The target is an inorganic diphosphatase from the Bacteroidota/Chlorobiota group.

Target sequence: MPERGTRPLPLDLRALRPLVQDHLRWGAWARCIRQNGITVERPRTTAHPDYPSVIYPLDYGFVPGTLVTDGDPLDVFVGSGTTGLVGAILTTDHRQRDREVKLLYDCTPADVYTAHGFINYDRSLLEGVLVLRRPMARLWDAVEGSQAAR

Starting nanobody, numbered sequentially along the chain: QVQLVESGGGPVEAGGSLRLSCAASGRTIDNYAMAWFRQAPGKEREFLSVLRWIVAIISIADSVKGRFTMSRDPAKITVYLQMNGLKPEDTAVYYCAAVEVKGVLYYWAAEGYADWGQGTQVTVSS

Predicted structure:
Amino acid sequence: MPERGTRPLPLDLRALRPLVQDHLRWGAWARCIRQNGITVERPRTTAHPDYPSVIYPLDYGFVPGTLVTDGDPLDVFVGSGTTGLVGAILTTDHRQRDREVKLLYDCTPADVYTAHGFINYDRSLLEGVLVLRRPMARLWDAVEGSQAAR
Amino acid sequence: QVQLVESGGGPVEAGGSLRLSCAASGRTIDNYAMAWFRQAPGKEREFLSVLRWIVAIISIADSVKGRFTMSRDPAKITVYLQMNGLKPEDTAVYYCAAVEVKGVLYYWAAEGYADWGQGTQVTVSS
């Protein structure tokens, strides 16, 4: 149940610039995931601990050994495919008034839409800009045997 | 078909630790998820943990989070379940399971797994 005492933060493209420059080094992030793995903290179908009506539609977790905010590791949605690192959602959390990067790993195109919709369901709380590592059509074409997508 | 062989079970006193192993063979498991389940007498199989193989993507059941951890050794094609702070209620046959990831995976459900080991007994005494 959101509080109605504050306006949502506008999406400020100037504030996104450092995230793009520092966090969208796709090759480095893909290597970090491969080296460190992913720890799933919120399995799909489970409720958010603070907002029980918010149900995770994908596995959600973090890359161990990473620091992208003060003390916080890099967050990741894990999809249902084998497509590797395909993109990120650049989020603004209006309650905590911060910005984060949430990676999209092993997501099919349907998983990408699902994660993006989930993040943006109540834009007074959280909103996010989808950034894809490759054009969306190339995500549809990612199949078994492709090593470049990992 | 992936062949799975569990080992490392046995008797242990309450508060103790064990490390279970599950060696996989028979085919490449690059696109597989491997899981640990347990089954106490008279109960259904209970999900404990899962690891996707090629990148260690790990989820652990809330009931054992903080006490059990899962890991793998790529050179030995083996997954491990490290069990600490063992309690009498952890007494069960522990099973390793595997399935190829081909879309949505409800990895906490035993019915989703195609290959199973024969199990290893863990007995925790008071």

All structures and binding effects described here were computed, not measured.

Trial 1 made the edits I58→V/Y106→N, and the result was predicted to bind better than the start. In CDR2, V58 kept the backbone hydrogen bonds that I58 had made with the target's I38 and V40, which need no particular side chain. In CDR3, Y106 had lacked a steady contact, while the smaller, polar N106 brushed the target's R44. Neither edit could be credited alone, and both went into the working design.

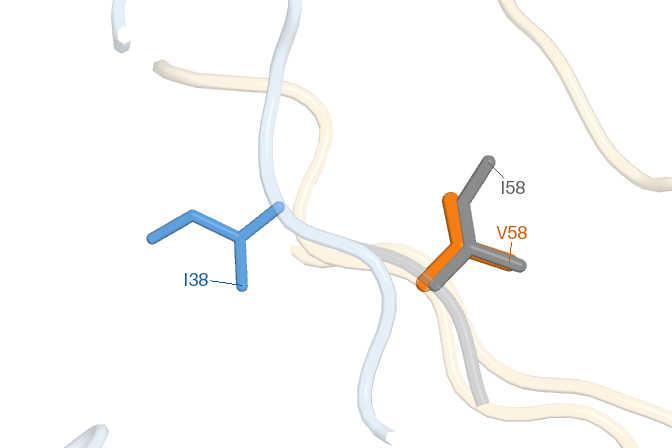
I58→V beside the target's I38, with the old side chain gray, the new one orange and target residues blue. Each close-up shows one of several predicted models, with close polar atoms joined by dashes; some don't hold up in repeat predictions, and the text doesn't count them.

Trial 2, I54→T/V104→N, scored about level with the working design. Position 54 in CDR2 made no steady contact with either side chain, and position 104 in CDR3 only grazed the target's R44 and S80 before and after. With so little contact, added polarity apparently mattered little. Neither edit was kept.

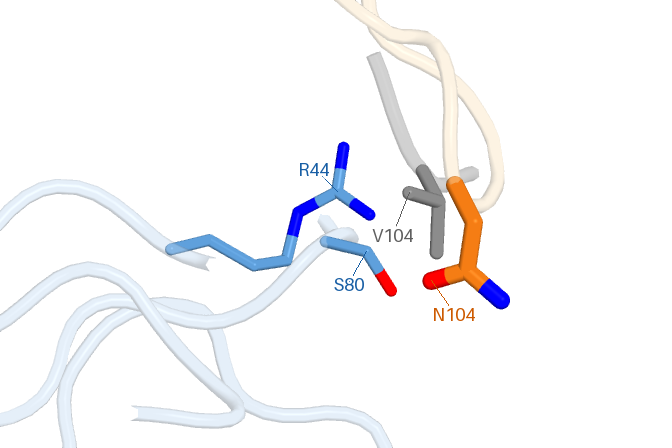
V104→N with the target's R44 and S80.

In trial 3, N31→W/I57→A was far inferior by the score, and the complex could no longer be modelled with confidence. N31 in CDR1 had rested against the target's T82, while I57 in CDR2 had nestled among its I38, V78 and Y105. Alanine would leave that hydrophobic patch underfilled, and tryptophan might crowd T82. Either could have been responsible.

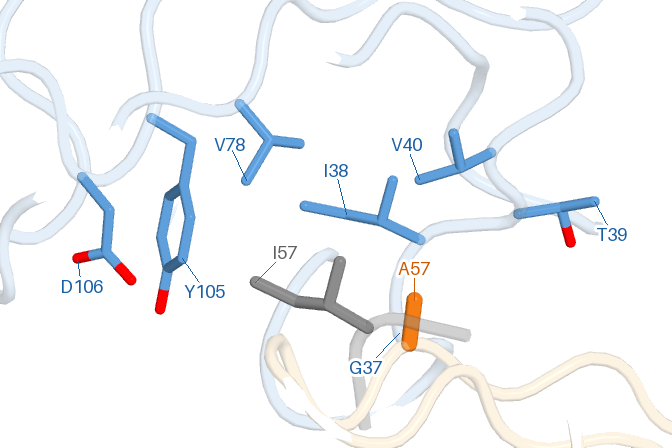
I57→A among target residues including I38, V78 and Y105.

Trial 4 tried I57→T/Y107→L, which was predicted to bind much worse. No reliable placement emerged. Threonine brought a hydroxyl to a position that had met hydrophobic side chains, and leucine in CDR3 could not reproduce the hydrogen bond from Y107 to the target's D59. Both were plausible costs, and the pair was dropped.

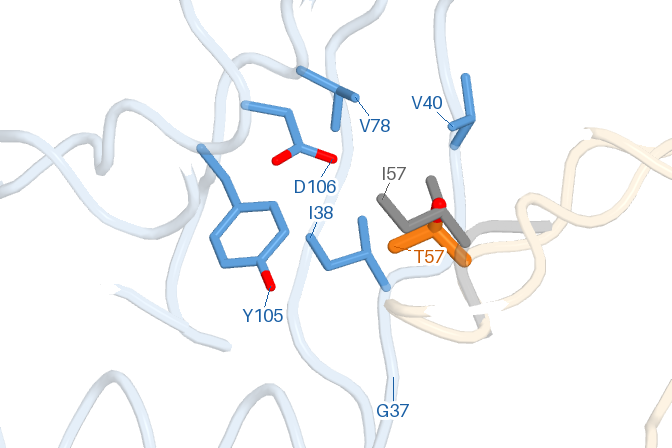
I57→T laid onto the earlier pose, near the target's I38, V78 and Y105.

The edit in trial 5 was V55→N, and predicted binding fell sharply. V55 in CDR2 had lain against I33 and R34 on a target helix, whereas the variant had no dependable binding position. A polar amide probably made a poor substitute for valine against an isoleucine and the carbon stretch of an arginine.

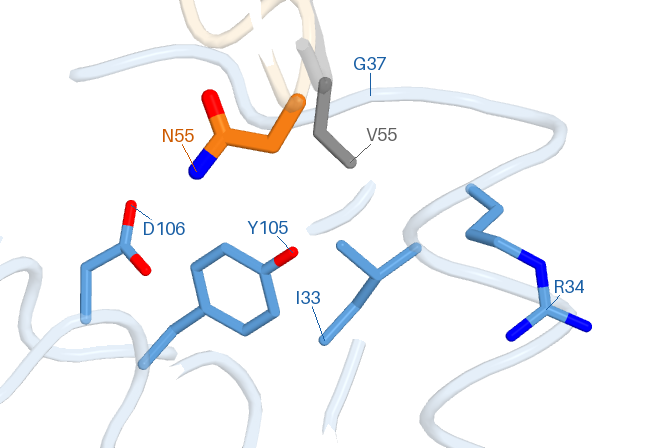
V55→N laid onto the earlier pose, near the target's I33, R34 and Y105.

Trial 6 introduced M34→L/L105→Q and proved superior by the score. The binder's position 34, in CDR1, had no steady target contact either way. In CDR3, L105 had formed a backbone hydrogen bond with the target's R44, which Q105 touched only lightly. These contacts did not explain the gain, though glutamine may suit a partly exposed site better than leucine. The working design took on both edits.

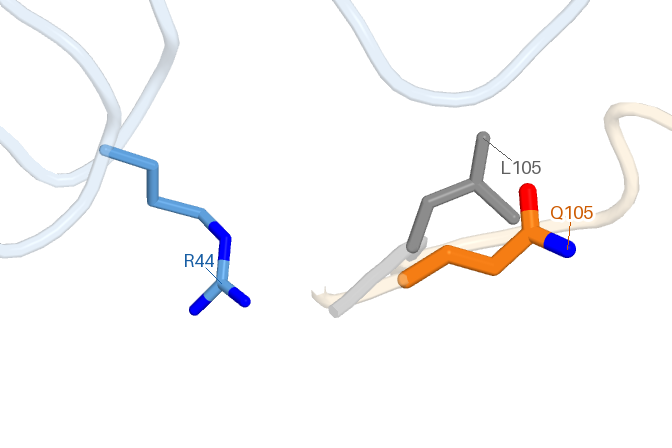
L105→Q beside the target's R44.

With G103→N in trial 7, the nanobody was predicted to bind worse. G103 in CDR3 had made a backbone hydrogen bond with the target's S80, but N103 made no steady contact. A hydrogen bond that the binder's N106 had by then formed with the target's R44 also disappeared. Glycine allows backbone shapes and close approaches that other residues resist, so adding a side chain may have displaced the loop. The glycine stayed.

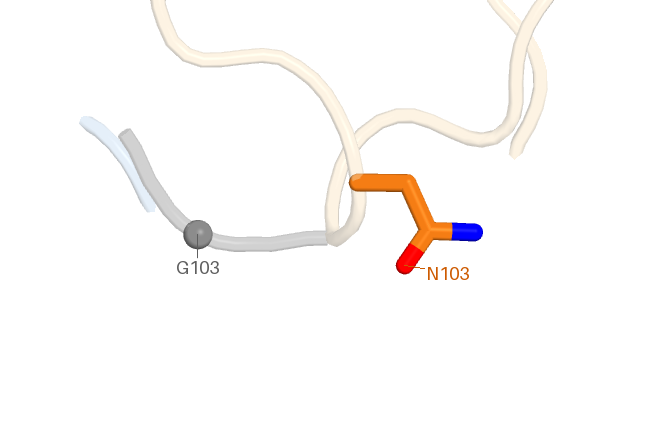
G103→N with the old binder laid onto the new pose and no target residue close enough to be drawn.

Trial 8 paired V55→L/V101→L, and the variant came out far inferior by the score. Its placement on the target was uncertain. In the working design, V55 touched the target's I33, R34 and Y105, and V101 in CDR3 leaned on the target's T82. Leucine is hydrophobic too, but is longer and branches farther from the backbone, so shape may have been the problem at one site or both.

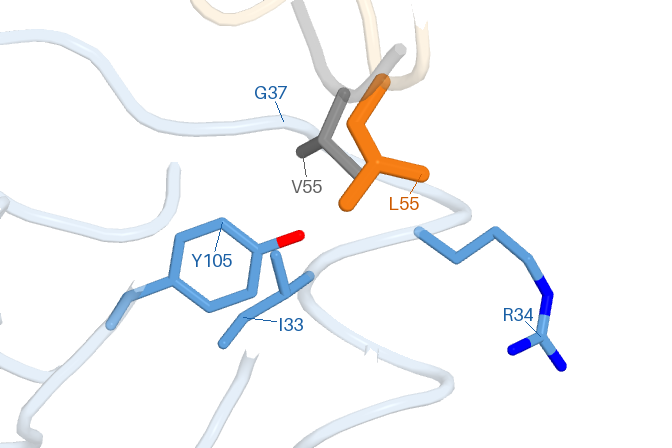
V55→L near the target's I33, R34 and Y105.

Trial 9 changed N31→D, giving a design predicted to bind worse. Where N31 had sat against the target's T82, D31 only skimmed T82 and R150, forming no salt bridge with the arginine. CDR3 also lost three links to the target: V101 with T82, G103 with S80, and N106 with R44. Although similar in size, the charged side chain seemed to unsettle the neighboring loop, and N31 was retained.

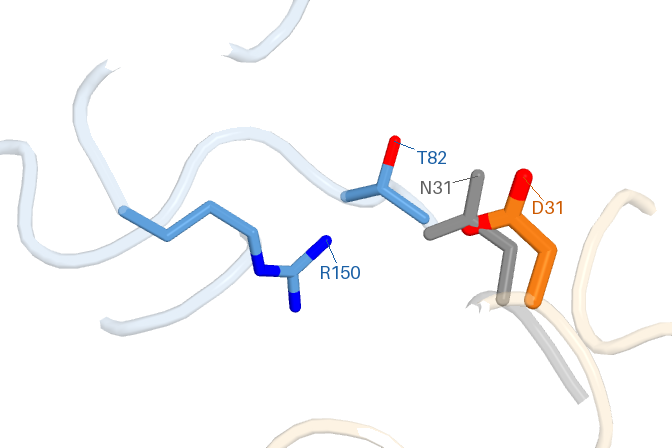
N31→D with the target's T82 and R150.

For trial 10, the edits I57→F/S59→A brought a large drop in predicted binding. The model found no convincing arrangement of the complex. A rigid phenylalanine ring may not have fitted where I57 met the target's I38, V78 and Y105, while alanine trimmed the CDR2 serine that had touched the target's V40. The two effects could not be separated.

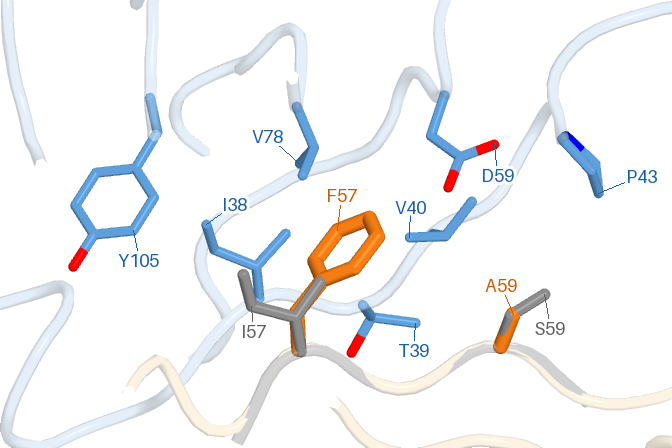
I57→F/S59→A laid onto the earlier pose, near target residues including I38, V40, V78 and Y105.

Trial 11 tested I57→V alone, which was far inferior by the score. Valine keeps isoleucine's branching and hydrophobicity with one carbon fewer, yet the binder's position became unreliable. This suggested that the target's I38, V78 and Y105 need isoleucine's particular reach and shape, consistent with the paired trials involving alanine, threonine and phenylalanine.

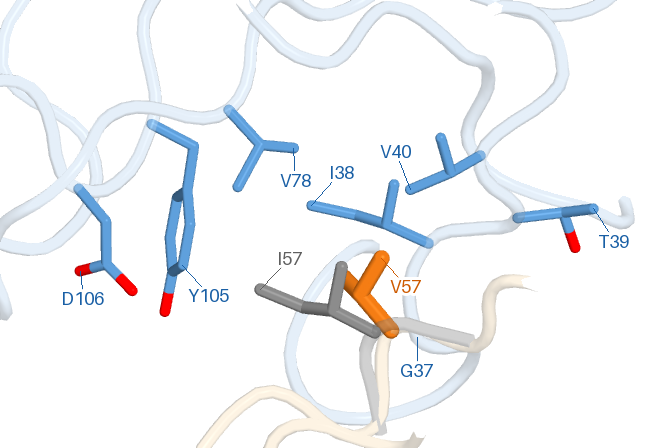
I57→V laid onto the earlier pose, near the target's I38, V78 and Y105.

In trial 12, V55→S was predicted to bind much worse and again left the complex poorly defined. Serine is small and polar, and could hardly replace valine against the target's I33, R34 and Y105. Taken with asparagine and, less conclusively, leucine, this pointed to a site suited to a compact, branched hydrophobic residue.

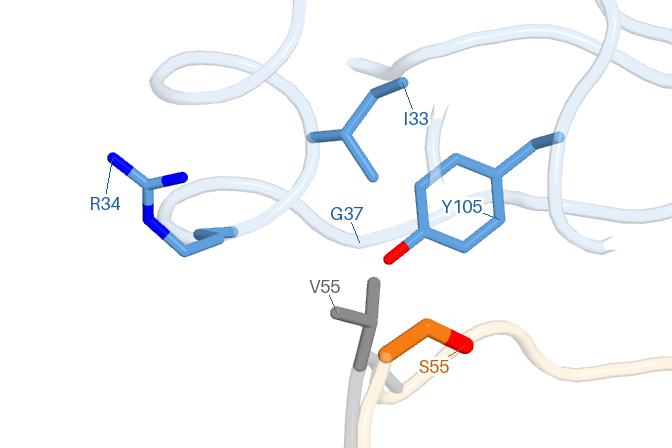
V55→S laid onto the earlier pose, near the target's I33, R34 and Y105.

Trial 13 combined G103→I/W108→G in CDR3, and the outcome was far inferior by the score. Neither new residue held a steady contact, so the backbone bond to the target's S80 and the tryptophan's contact with its R44 were gone. Elsewhere, the binder's N31 left T82, its N106 lost the bond to R44, and its R52 lost the bond to the G81 backbone. R52 gained a salt bridge with the target's D59, evidently too little to compensate. Position 103 again appeared to favor glycine, though removing the tryptophan may have contributed.

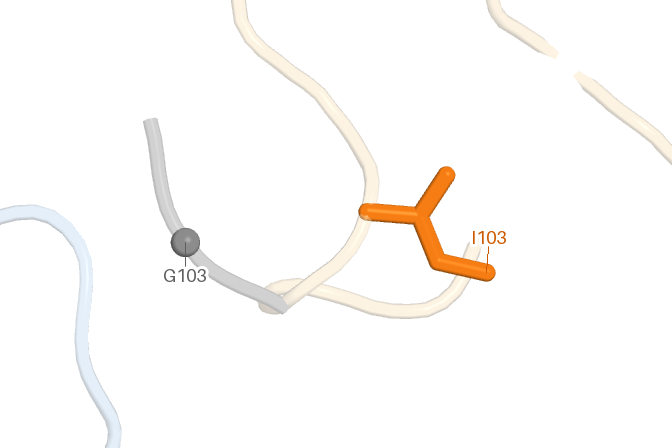
G103→I with the old binder laid onto the new pose and no target residue close enough to be drawn.

Trial 14, S59→Y/W108→Q, was predicted to bind much worse. The binder's Y59 kept contact with the target's V40 and added a hydrogen bond to its D59, but Q108 did not keep the tryptophan's contact with R44. The binder's K65 bonded to the target's E41 backbone while coming close to the similarly charged R42. Meanwhile, the binder's R52 lost its bonds to the G79 and G81 backbone, and N31 left T82. The new contacts may have come with a shift that broke more valuable ones, and neither edit was kept.

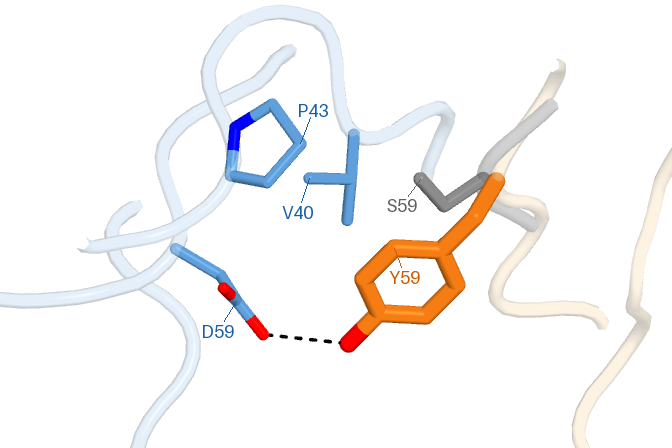
S59→Y with the target's V40, P43 and D59.

Trial 15 made the edit I54→F, which was superior by the score. I54 had made no steady contact, and neither had the earlier threonine, but F54 lay against the target's R150. An aromatic ring can pair favorably with arginine's flat, charged end, and it may have steadied R150, which also gained a hydrogen bond with the binder's N31. The edit joined the working design.

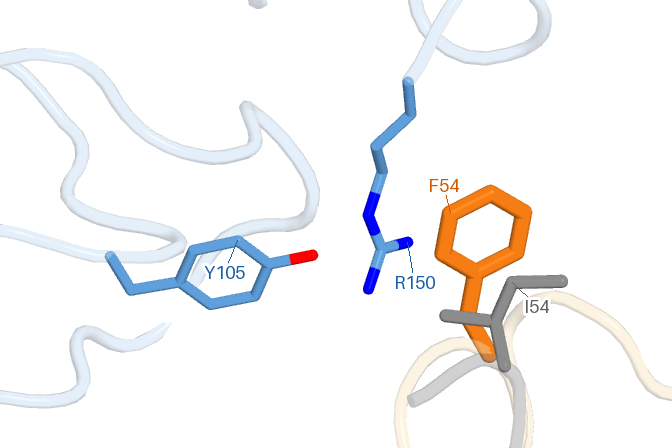
I54→F with the target's Y105 and R150.

That design was the best overall. Carrying M34→L/I54→F/I58→V/L105→Q/Y106→N, it was predicted to bind far better than the start, with a confidently modelled interface.

Final sequence: QVQLVESGGGPVEAGGSLRLSCAASGRTIDNYALAWFRQAPGKEREFLSVLRWFVAIVSIADSVKGRFTMSRDPAKITVYLQMNGLKPEDTAVYYCAAVEVKGVQNYWAAEGYADWGQGTQVTVSS

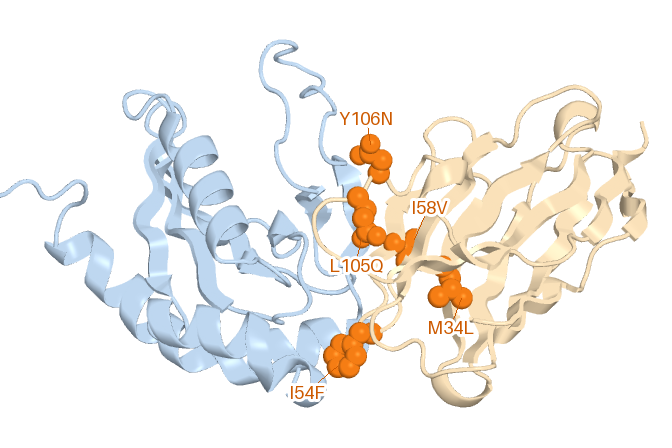
The final complex, with the target pale blue, the binder pale orange and side chains that differ from the start as orange spheres.

The predictions favor a binder anchored by CDR2. They call for valine at 55 against the target's I33, R34 and Y105, and isoleucine at 57 against its I38, V78 and Y105. Around these, the backbone of binder residues 56 and 58 pairs with the target strand at I38 and V40. R52, never edited, forms a salt bridge with the target's D106 and hydrogen bonds with its G79 and G81 backbone.

Beyond that core, the models favor phenylalanine at 54 and neutral asparagine at 31, both engaging the target's R150. In CDR3 they favor glycine at 103 for the target's S80, with residues 104 to 106 gathered at its R44 and N106 supplying a polar contact. They disfavor polar or differently sized residues at 55 and 57, a side chain at 103 and a negative charge at 31. Replacing W108 also looks risky, though it was only tried alongside other edits.